# A nanobody interface for a BrnT family toxin

The target is a BrnT family toxin from Alphaproteobacteria, or possibly one domain of it. The binder is a 118-residue nanobody, numbered sequentially rather than by an antibody scheme.

Target sequence: MDFEWDETKRLKNIKKHALDFIDAVVLFSNPHLTGLAKTIDAEERQLATGMIEDVCVNAVFTMRGSTIRIISMRRARDAEKQRYQKIFSS

Starting nanobody: QVQLVESGGGLVQAGGSLRLSCAASGSTFGLNVMGWYRQAPGKQRDFLAVIVLGYGTYYADSVKGRFTISRDNAKNTAYLQMNSLKVEDTAVYYCAARRGILAPETYWGQGTQVTVSS

Predicted structure:
Amino acid sequence: MDFEWDETKRLKNIKKHALDFIDAVVLFSNPHLTGLAKTIDAEERQLATGMIEDVCVNAVFTMRGSTIRIISMRRARDAEKQRYQKIFSS
Amino acid sequence: QVQLVESGGGLVQAGGSLRLSCAASGSTFGLNVMGWYRQAPGKQRDFLAVIVLGYGTYYADSVKGRFTISRDNAKNTAYLQMNSLKVEDTAVYYCAARRGILAPETYWGQGTQVTVSS
């Protein structure tokens, strides 16, 4: 599983959300939900909801072949976290 | 406190190879994320490679297939094997480390110069 990103966006995401795209490997290596977010220039953006350690995180990404391109990451909102927990708890 | 010391930089001909080392010392317990960056004059510091203990290695597109990151966990030392070097690889190369996933602090080395001549 390979990842890529725009380095300027990675640095902005750390400043804005305190989440580093390098840590996306943890989200995608553990149980996670995916769904469609938006299509831009015929490239589908997807949303992943998963755990990085004990933090529930939303990542916006797109697929480039088998490579996951990370666009943004933020902490999941309560409703998103509850949706994740409903599917993967118990 | 963590200190990172890079070594192995120097002058090399295009098409050549270099191996950089980054030795961590001080409070090195749990340095699970180690990586390499570079900065050419007048440019922003660019991500090259990272090794995340327990997960794997990840590379920037610009170096994929040419550079290989590895680490000796017993020595808390990371390596960057650089093959098929190009003039555009000329930069100061920096080692970076974090204690773990989501850790807020990044430790940086002082850098080692790599110069690729034609």

The site mixes hydrophobic and acidic side chains. At the start, the nanobody's CDR2 loop and nearby framework cover target Phe3, Trp5, Ile22, Val25 and Val26. Its CDR3 loop lies against target Ile52, Glu53 and Val55, and supplies Arg98, which forms salt bridges with target Asp20 and Asp23.

All structures and binding effects here are computed estimates that experiments would have to confirm. Each design is built on and compared with the baseline, the best design so far. Mutations are always in the nanobody.

## CDR3 and the far end of CDR2

The first design has phenylalanine in place of Leu102 and valine in place of Thr106, and is a much poorer predicted binder. Leu102 normally rests against target Ile52, Glu53 and Val55 while its backbone hydrogen-bonds to Asp23; Thr106 has no consistent partner. The mutant cannot be placed reliably on the target. Crowding by the ring is plausible, but the two mutations cannot be separated.

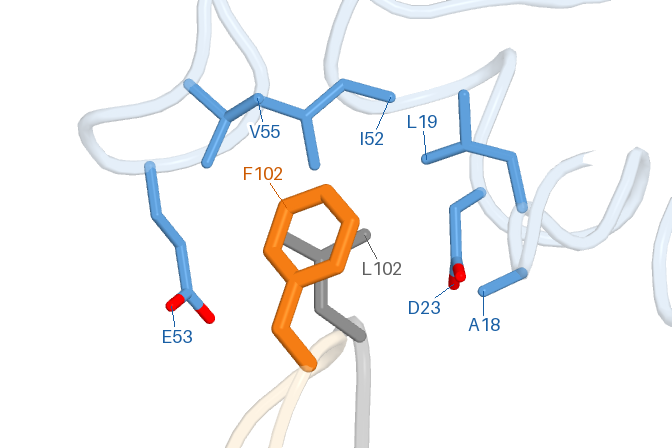
Phenylalanine in place of Leu102 near target Asp23, Ile52, Glu53 and Val55, with the old side chain gray, the new one orange and target residues blue. These views use one predicted model apiece and draw its polar contacts as dashes; the description keeps to bonds found in a majority of the models.

With leucine in place of Ile101, predicted affinity decreases sharply. Isoleucine touches target Asp23, Val26 and Glu53, whereas the leucine design has no dependable bound structure. The two residues are isomers, which suggests that shape matters here as well as hydrophobicity.

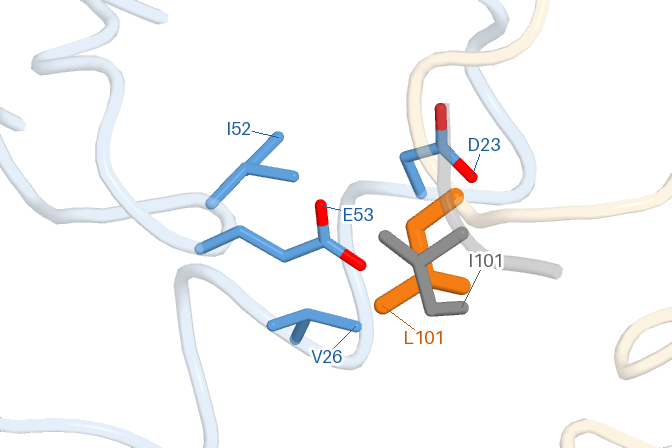
Leucine in place of Ile101, with target Asp23, Val26, Ile52 and Glu53.

Valine in place of Tyr58, together with phenylalanine in place of Ile101, is predicted to boost binding. Val58 keeps target Phe3 and exchanges Val25 for Trp5, while nanobody Val52 picks up Val25. Phe101 has the same partners as isoleucine, perhaps covering them better with its flat ring, although Leu102 loses touch with Glu53. Either mutation could be responsible, and both enter the baseline.

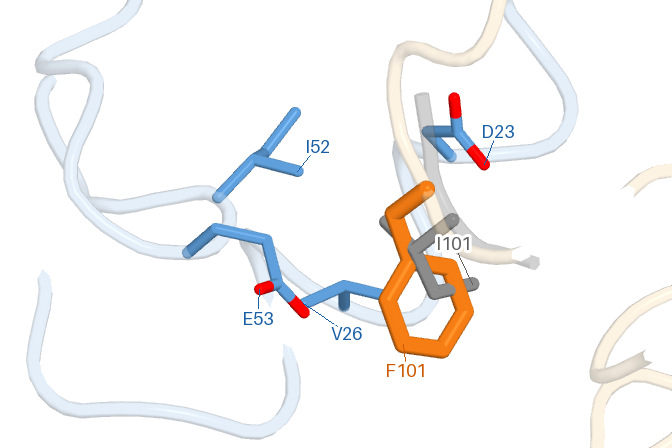
Phenylalanine in place of Ile101, with target Asp23, Val26, Ile52 and Glu53.

Next come leucine in place of Val58 and tyrosine in place of Leu102, and the modelled interaction gets weaker. Leu58 meets the same target aromatics as valine. Tyr102 keeps target Val55 and gains Glu53, but gives up Ile52 and the backbone hydrogen bond to Asp23. Position 102 is therefore the likelier cause.

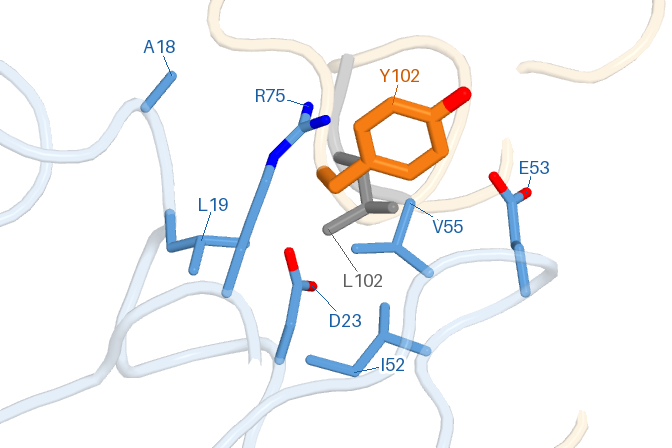
Tyrosine in place of Leu102, with target Asp23, Ile52, Glu53 and Val55.

## The surface around target Val25 and Val26

One design combines isoleucine in place of Val52, leucine in place of Tyr55 and tyrosine in place of Phe101. Its predicted affinity is far lower. Nanobody Ile52 still touches target Val25, but Leu55 lacks tyrosine's contact with Ser29, and Tyr101 leaves Asp23 while its backbone bonds to Glu53. Hydrogen bonds from nanobody Tyr37 to target Arg10 and from Leu102 to Asp23 also disappear. New contacts from framework Phe47 to target Glu7 and Ile22 apparently do not compensate.

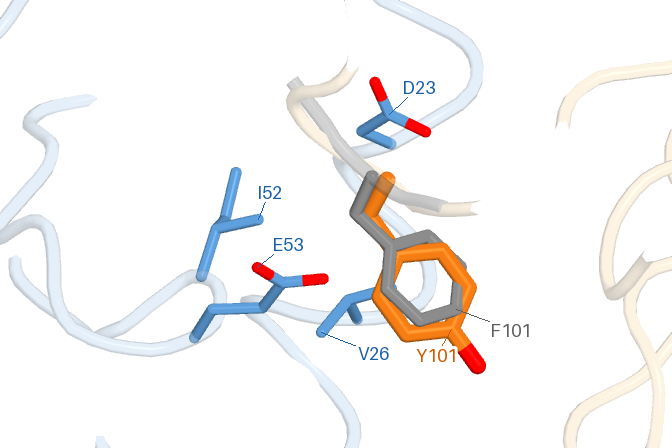
Tyrosine in place of Phe101, with target Asp23, Val26, Ile52 and Glu53.

Putting leucine in place of Tyr55, tryptophan in place of Val58 and valine in place of Phe101 is predicted to diminish binding greatly. No trustworthy complex emerges. The design removes both rings that lie against target Val26 and adds bulk beside Phe3 and Trp5, any of which might be responsible.

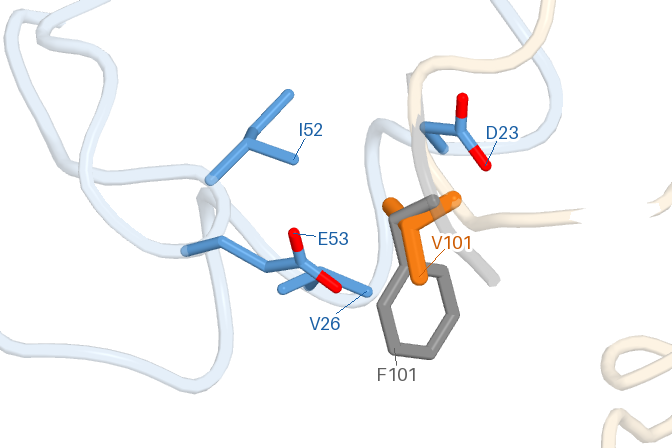
Valine in place of Phe101, with target Asp23, Val26, Ile52 and Glu53.

Leucine in place of Val52 gives a better predicted binder. The longer side chain keeps target Val25 and also reaches Ile22, probably burying more nonpolar surface. That seems to outweigh the loss of nanobody Tyr37's bond to Arg10, Tyr55's contact with Val25 and Phe101's with Asp23. Leu52 joins the baseline.

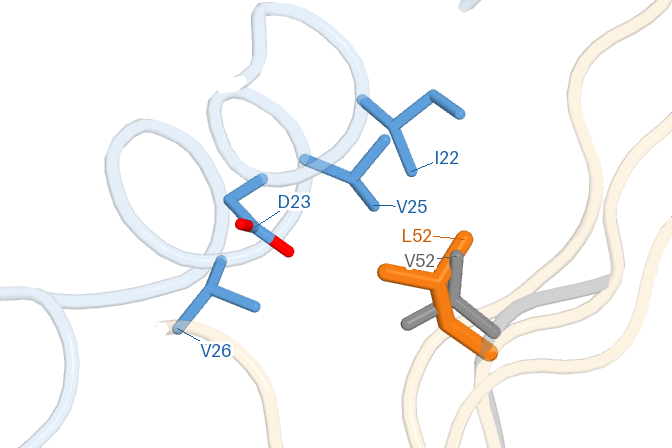
Leucine in place of Val52, with target Ile22, Asp23, Val25 and Val26.

With alanine in place of Phe101, the modelled interaction gets much weaker. The ring covers target Val26 and Glu53, but alanine's methyl group touches only Asp23. Nanobody Leu52 also loses Ile22, although Val58 gains Val25. Position 101 appears to need enough bulk to span its patch.

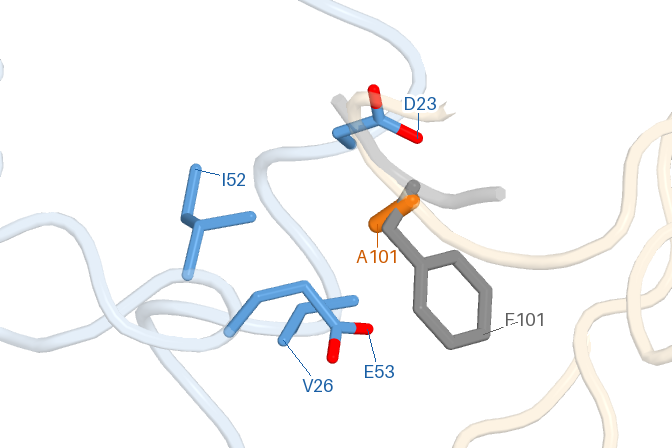
Alanine in place of Phe101, with target Asp23, Val26, Ile52 and Glu53.

## CDR1, CDR3 and the edges of the site

Predicted affinity increases with serine in place of Gly30. Neither residue makes a lasting contact with the target, so contacts do not explain the gain. Serine may restrain the CDR1 backbone, which glycine leaves flexible. The mutation is kept.

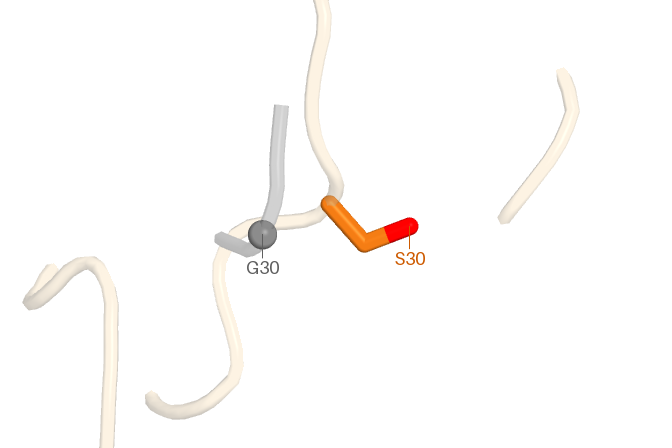
Serine in place of Gly30, with no target residue close enough to draw.

Another design carries lysine in place of Asn32, arginine in place of Ala103 and valine in place of Pro104. The modelled interaction gets stronger. None of the old residues engages the target steadily, nor do Lys32 and Arg103. Val104, however, settles against hydrophobic target Ile14, Ala18 and Leu19. Nanobody Arg98 also packs against Asp20, and Phe101 regains Asp23. Valine offers the clearest explanation, but added positive charge near an acidic site could also help. All three are carried forward.

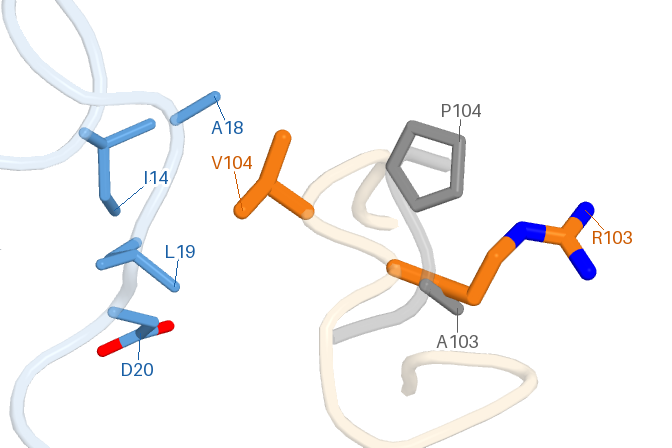
Valine in place of Pro104 and arginine in place of Ala103, with target Ile14, Ala18, Leu19 and Asp20.

Glutamine in place of Phe101 makes a far poorer predicted binder. It keeps target Asp23 and Val26, adds Ile52, and bonds to Glu53 through its backbone. Meanwhile nanobody Leu102 gains Glu53 but loses its bond to Asp23, and Tyr55 loses the hydrogen bond it now makes to target Asn30. A flexible, polar side chain probably holds this region less well than the ring.

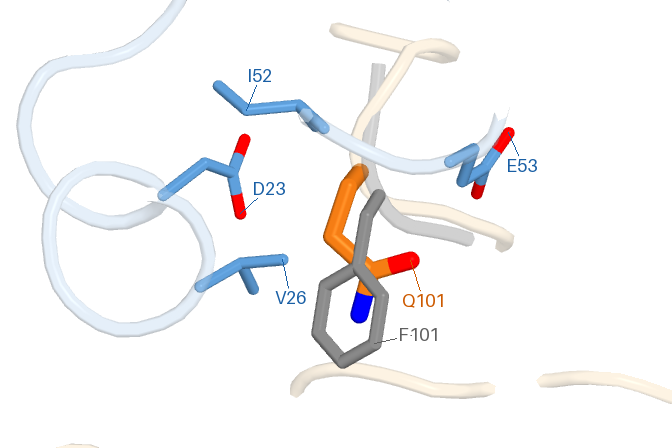
Glutamine in place of Phe101, with target Asp23, Val26, Ile52 and Glu53.

Histidine in place of Tyr59 leaves predicted affinity essentially unchanged. Tyrosine only grazes target Phe3 and histidine has no regular partner, so little seems to be at stake. The baseline retains tyrosine.

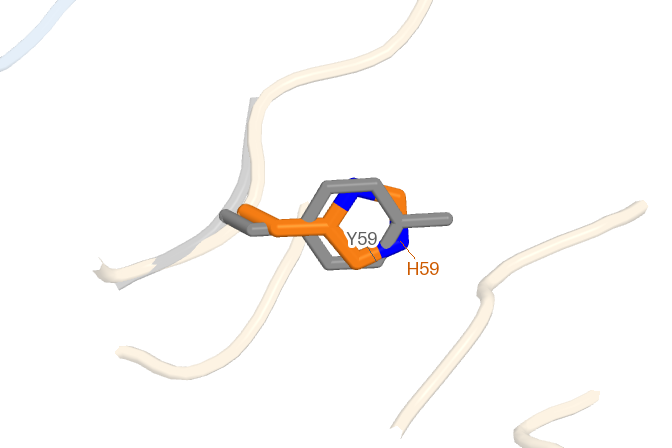
Histidine in place of Tyr59, with no target residue close enough to draw.

## The central contacts of CDR2 and CDR3

With lysine in place of Tyr55, methionine in place of Phe101 and phenylalanine in place of Leu102, predicted affinity is much lower. The original residues together cover target Asp23, Val26, Ser29, Asn30, Ile52, Glu53 and Val55. The mutant's position on the target is too uncertain to show which contacts survive or which mutation matters most.

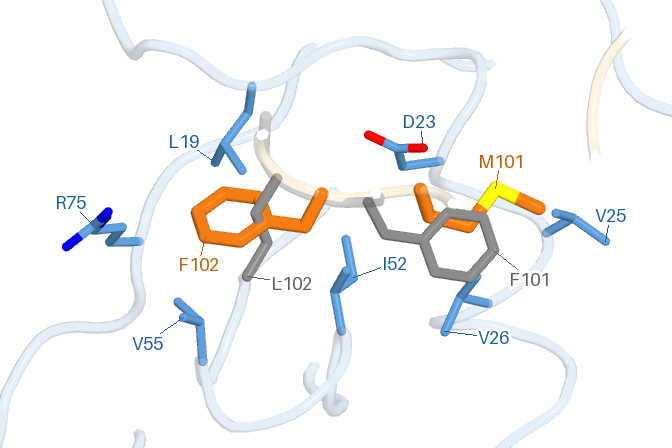
Phenylalanine in place of Leu102 and methionine in place of Phe101, with target Asp23, Val26, Ile52 and Val55.

Isoleucine in place of Leu52, paired with asparagine in place of Phe101, is predicted to diminish binding severely. Nanobody Ile52 preserves the contacts with target Ile22 and Val25. Asn101 keeps the ring's partners and adds hydrogen bonds to Asp23 and, through its backbone, Glu53. Yet Leu102 again loses its bond to Asp23. The resemblance to glutamine points toward position 101, where polar contacts may not repay the cost of shedding water.

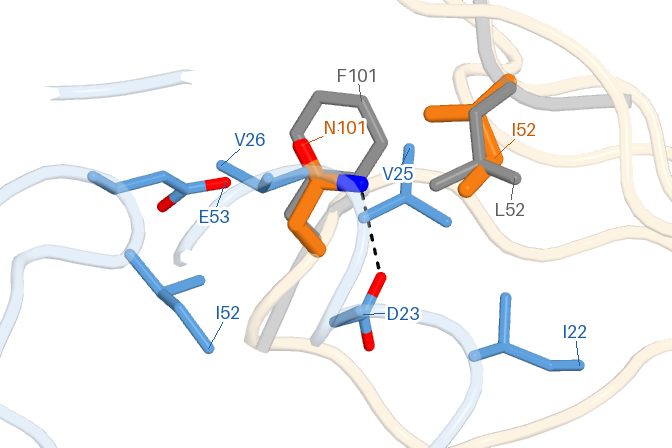
Asparagine in place of Phe101 and isoleucine in place of Leu52, with target Ile22, Asp23, Val25, Val26 and Glu53.

Predicted affinity decreases steeply with tyrosine in place of Leu52. Leucine lies against target Ile22 and Val25. Tyrosine instead covers Asp23, Val25 and Val26, hydrogen-bonding to the Asp23 side chain and the backbone of Ile22 and Asp23. Despite some new packing nearby, nanobody Arg98 loses its salt bridge to Asp20, and Tyr37 its bond to Arg10, which is present again in this baseline. The larger ring probably shifts the nanobody.

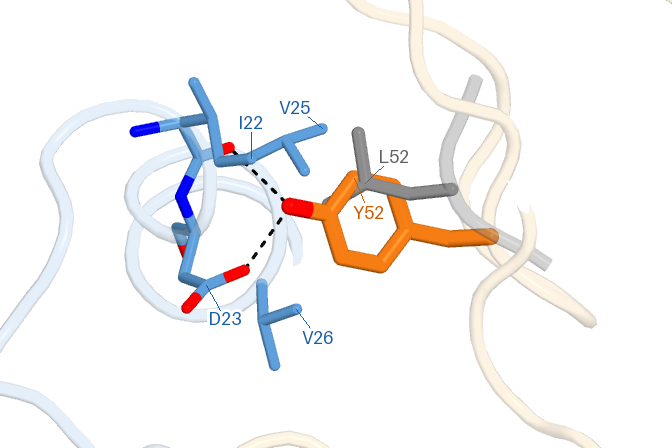
Tyrosine in place of Leu52, with target Ile22, Asp23, Val25 and Val26.

Tyrosine in place of Val58 restores the starting residue and yields a poorer predicted binder. It keeps target Phe3 but trades Trp5 for Val25, which nanobody Tyr55 also regains. Valine's contact with Trp5 appears more useful, suggesting that Val58 contributed when it arrived with Phe101.

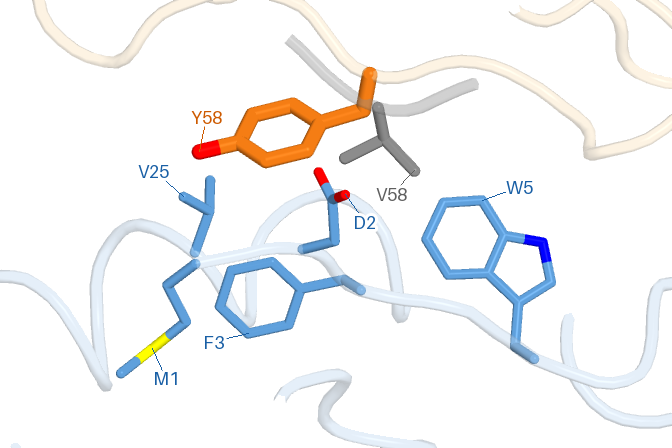
Tyrosine in place of Val58, with target Phe3, Trp5 and Val25.

## What the target wants from a binder

The best design carries Ser30, Lys32, Leu52, Val58, Phe101, Arg103 and Val104. Its interface is modelled with confidence, and its predicted affinity is far higher than at the start.

Final nanobody: QVQLVESGGGLVQAGGSLRLSCAASGSTFSLKVMGWYRQAPGKQRDFLAVILLGYGTVYADSVKGRFTISRDNAKNTAYLQMNSLKVEDTAVYYCAARRGFLRVETYWGQGTQVTVSS

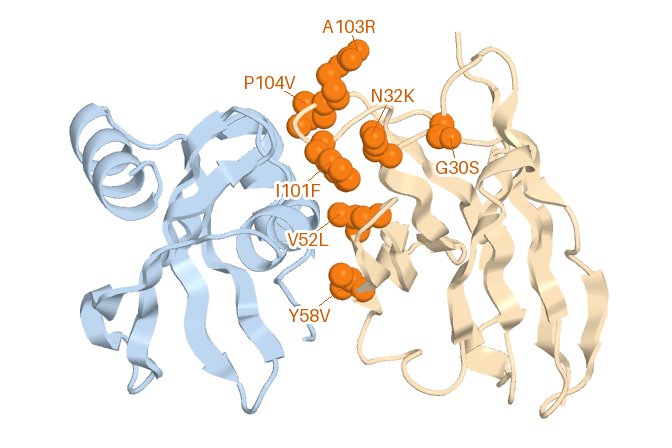
The final complex, with the target pale blue, the nanobody pale orange and side chains that differ from the start as orange spheres.

The predictions favor closely fitted hydrophobic side chains. In CDR2, these are leucine at 52 against target Ile22 and Val25, and valine at 58 against Phe3 and Trp5. In CDR3, they are phenylalanine at 101 over target Asp23, Val26 and Glu53, leucine at 102 against Ile52 and Val55, and probably valine at 104 against Ile14, Ala18 and Leu19. Serine is preferred to glycine at nanobody position 30, without direct contact.

The favored design also keeps nanobody Arg98 paired with target Asp20 and Asp23, the Leu102 backbone bonded to Asp23, and Tyr55 against Val26, Ser29 and Asn30. Framework Tyr37 and Phe47 meet target Arg10 and Trp5.

The predictions argue against leucine, alanine or glutamine at nanobody position 101, and against tyrosine at 52 or 58. Rings at 102 and replacements for Tyr55 also look unfavorable, though they appear only alongside other mutations. New hydrogen bonds are no reason to accept a mutation that disturbs the packing and polar contacts already in place.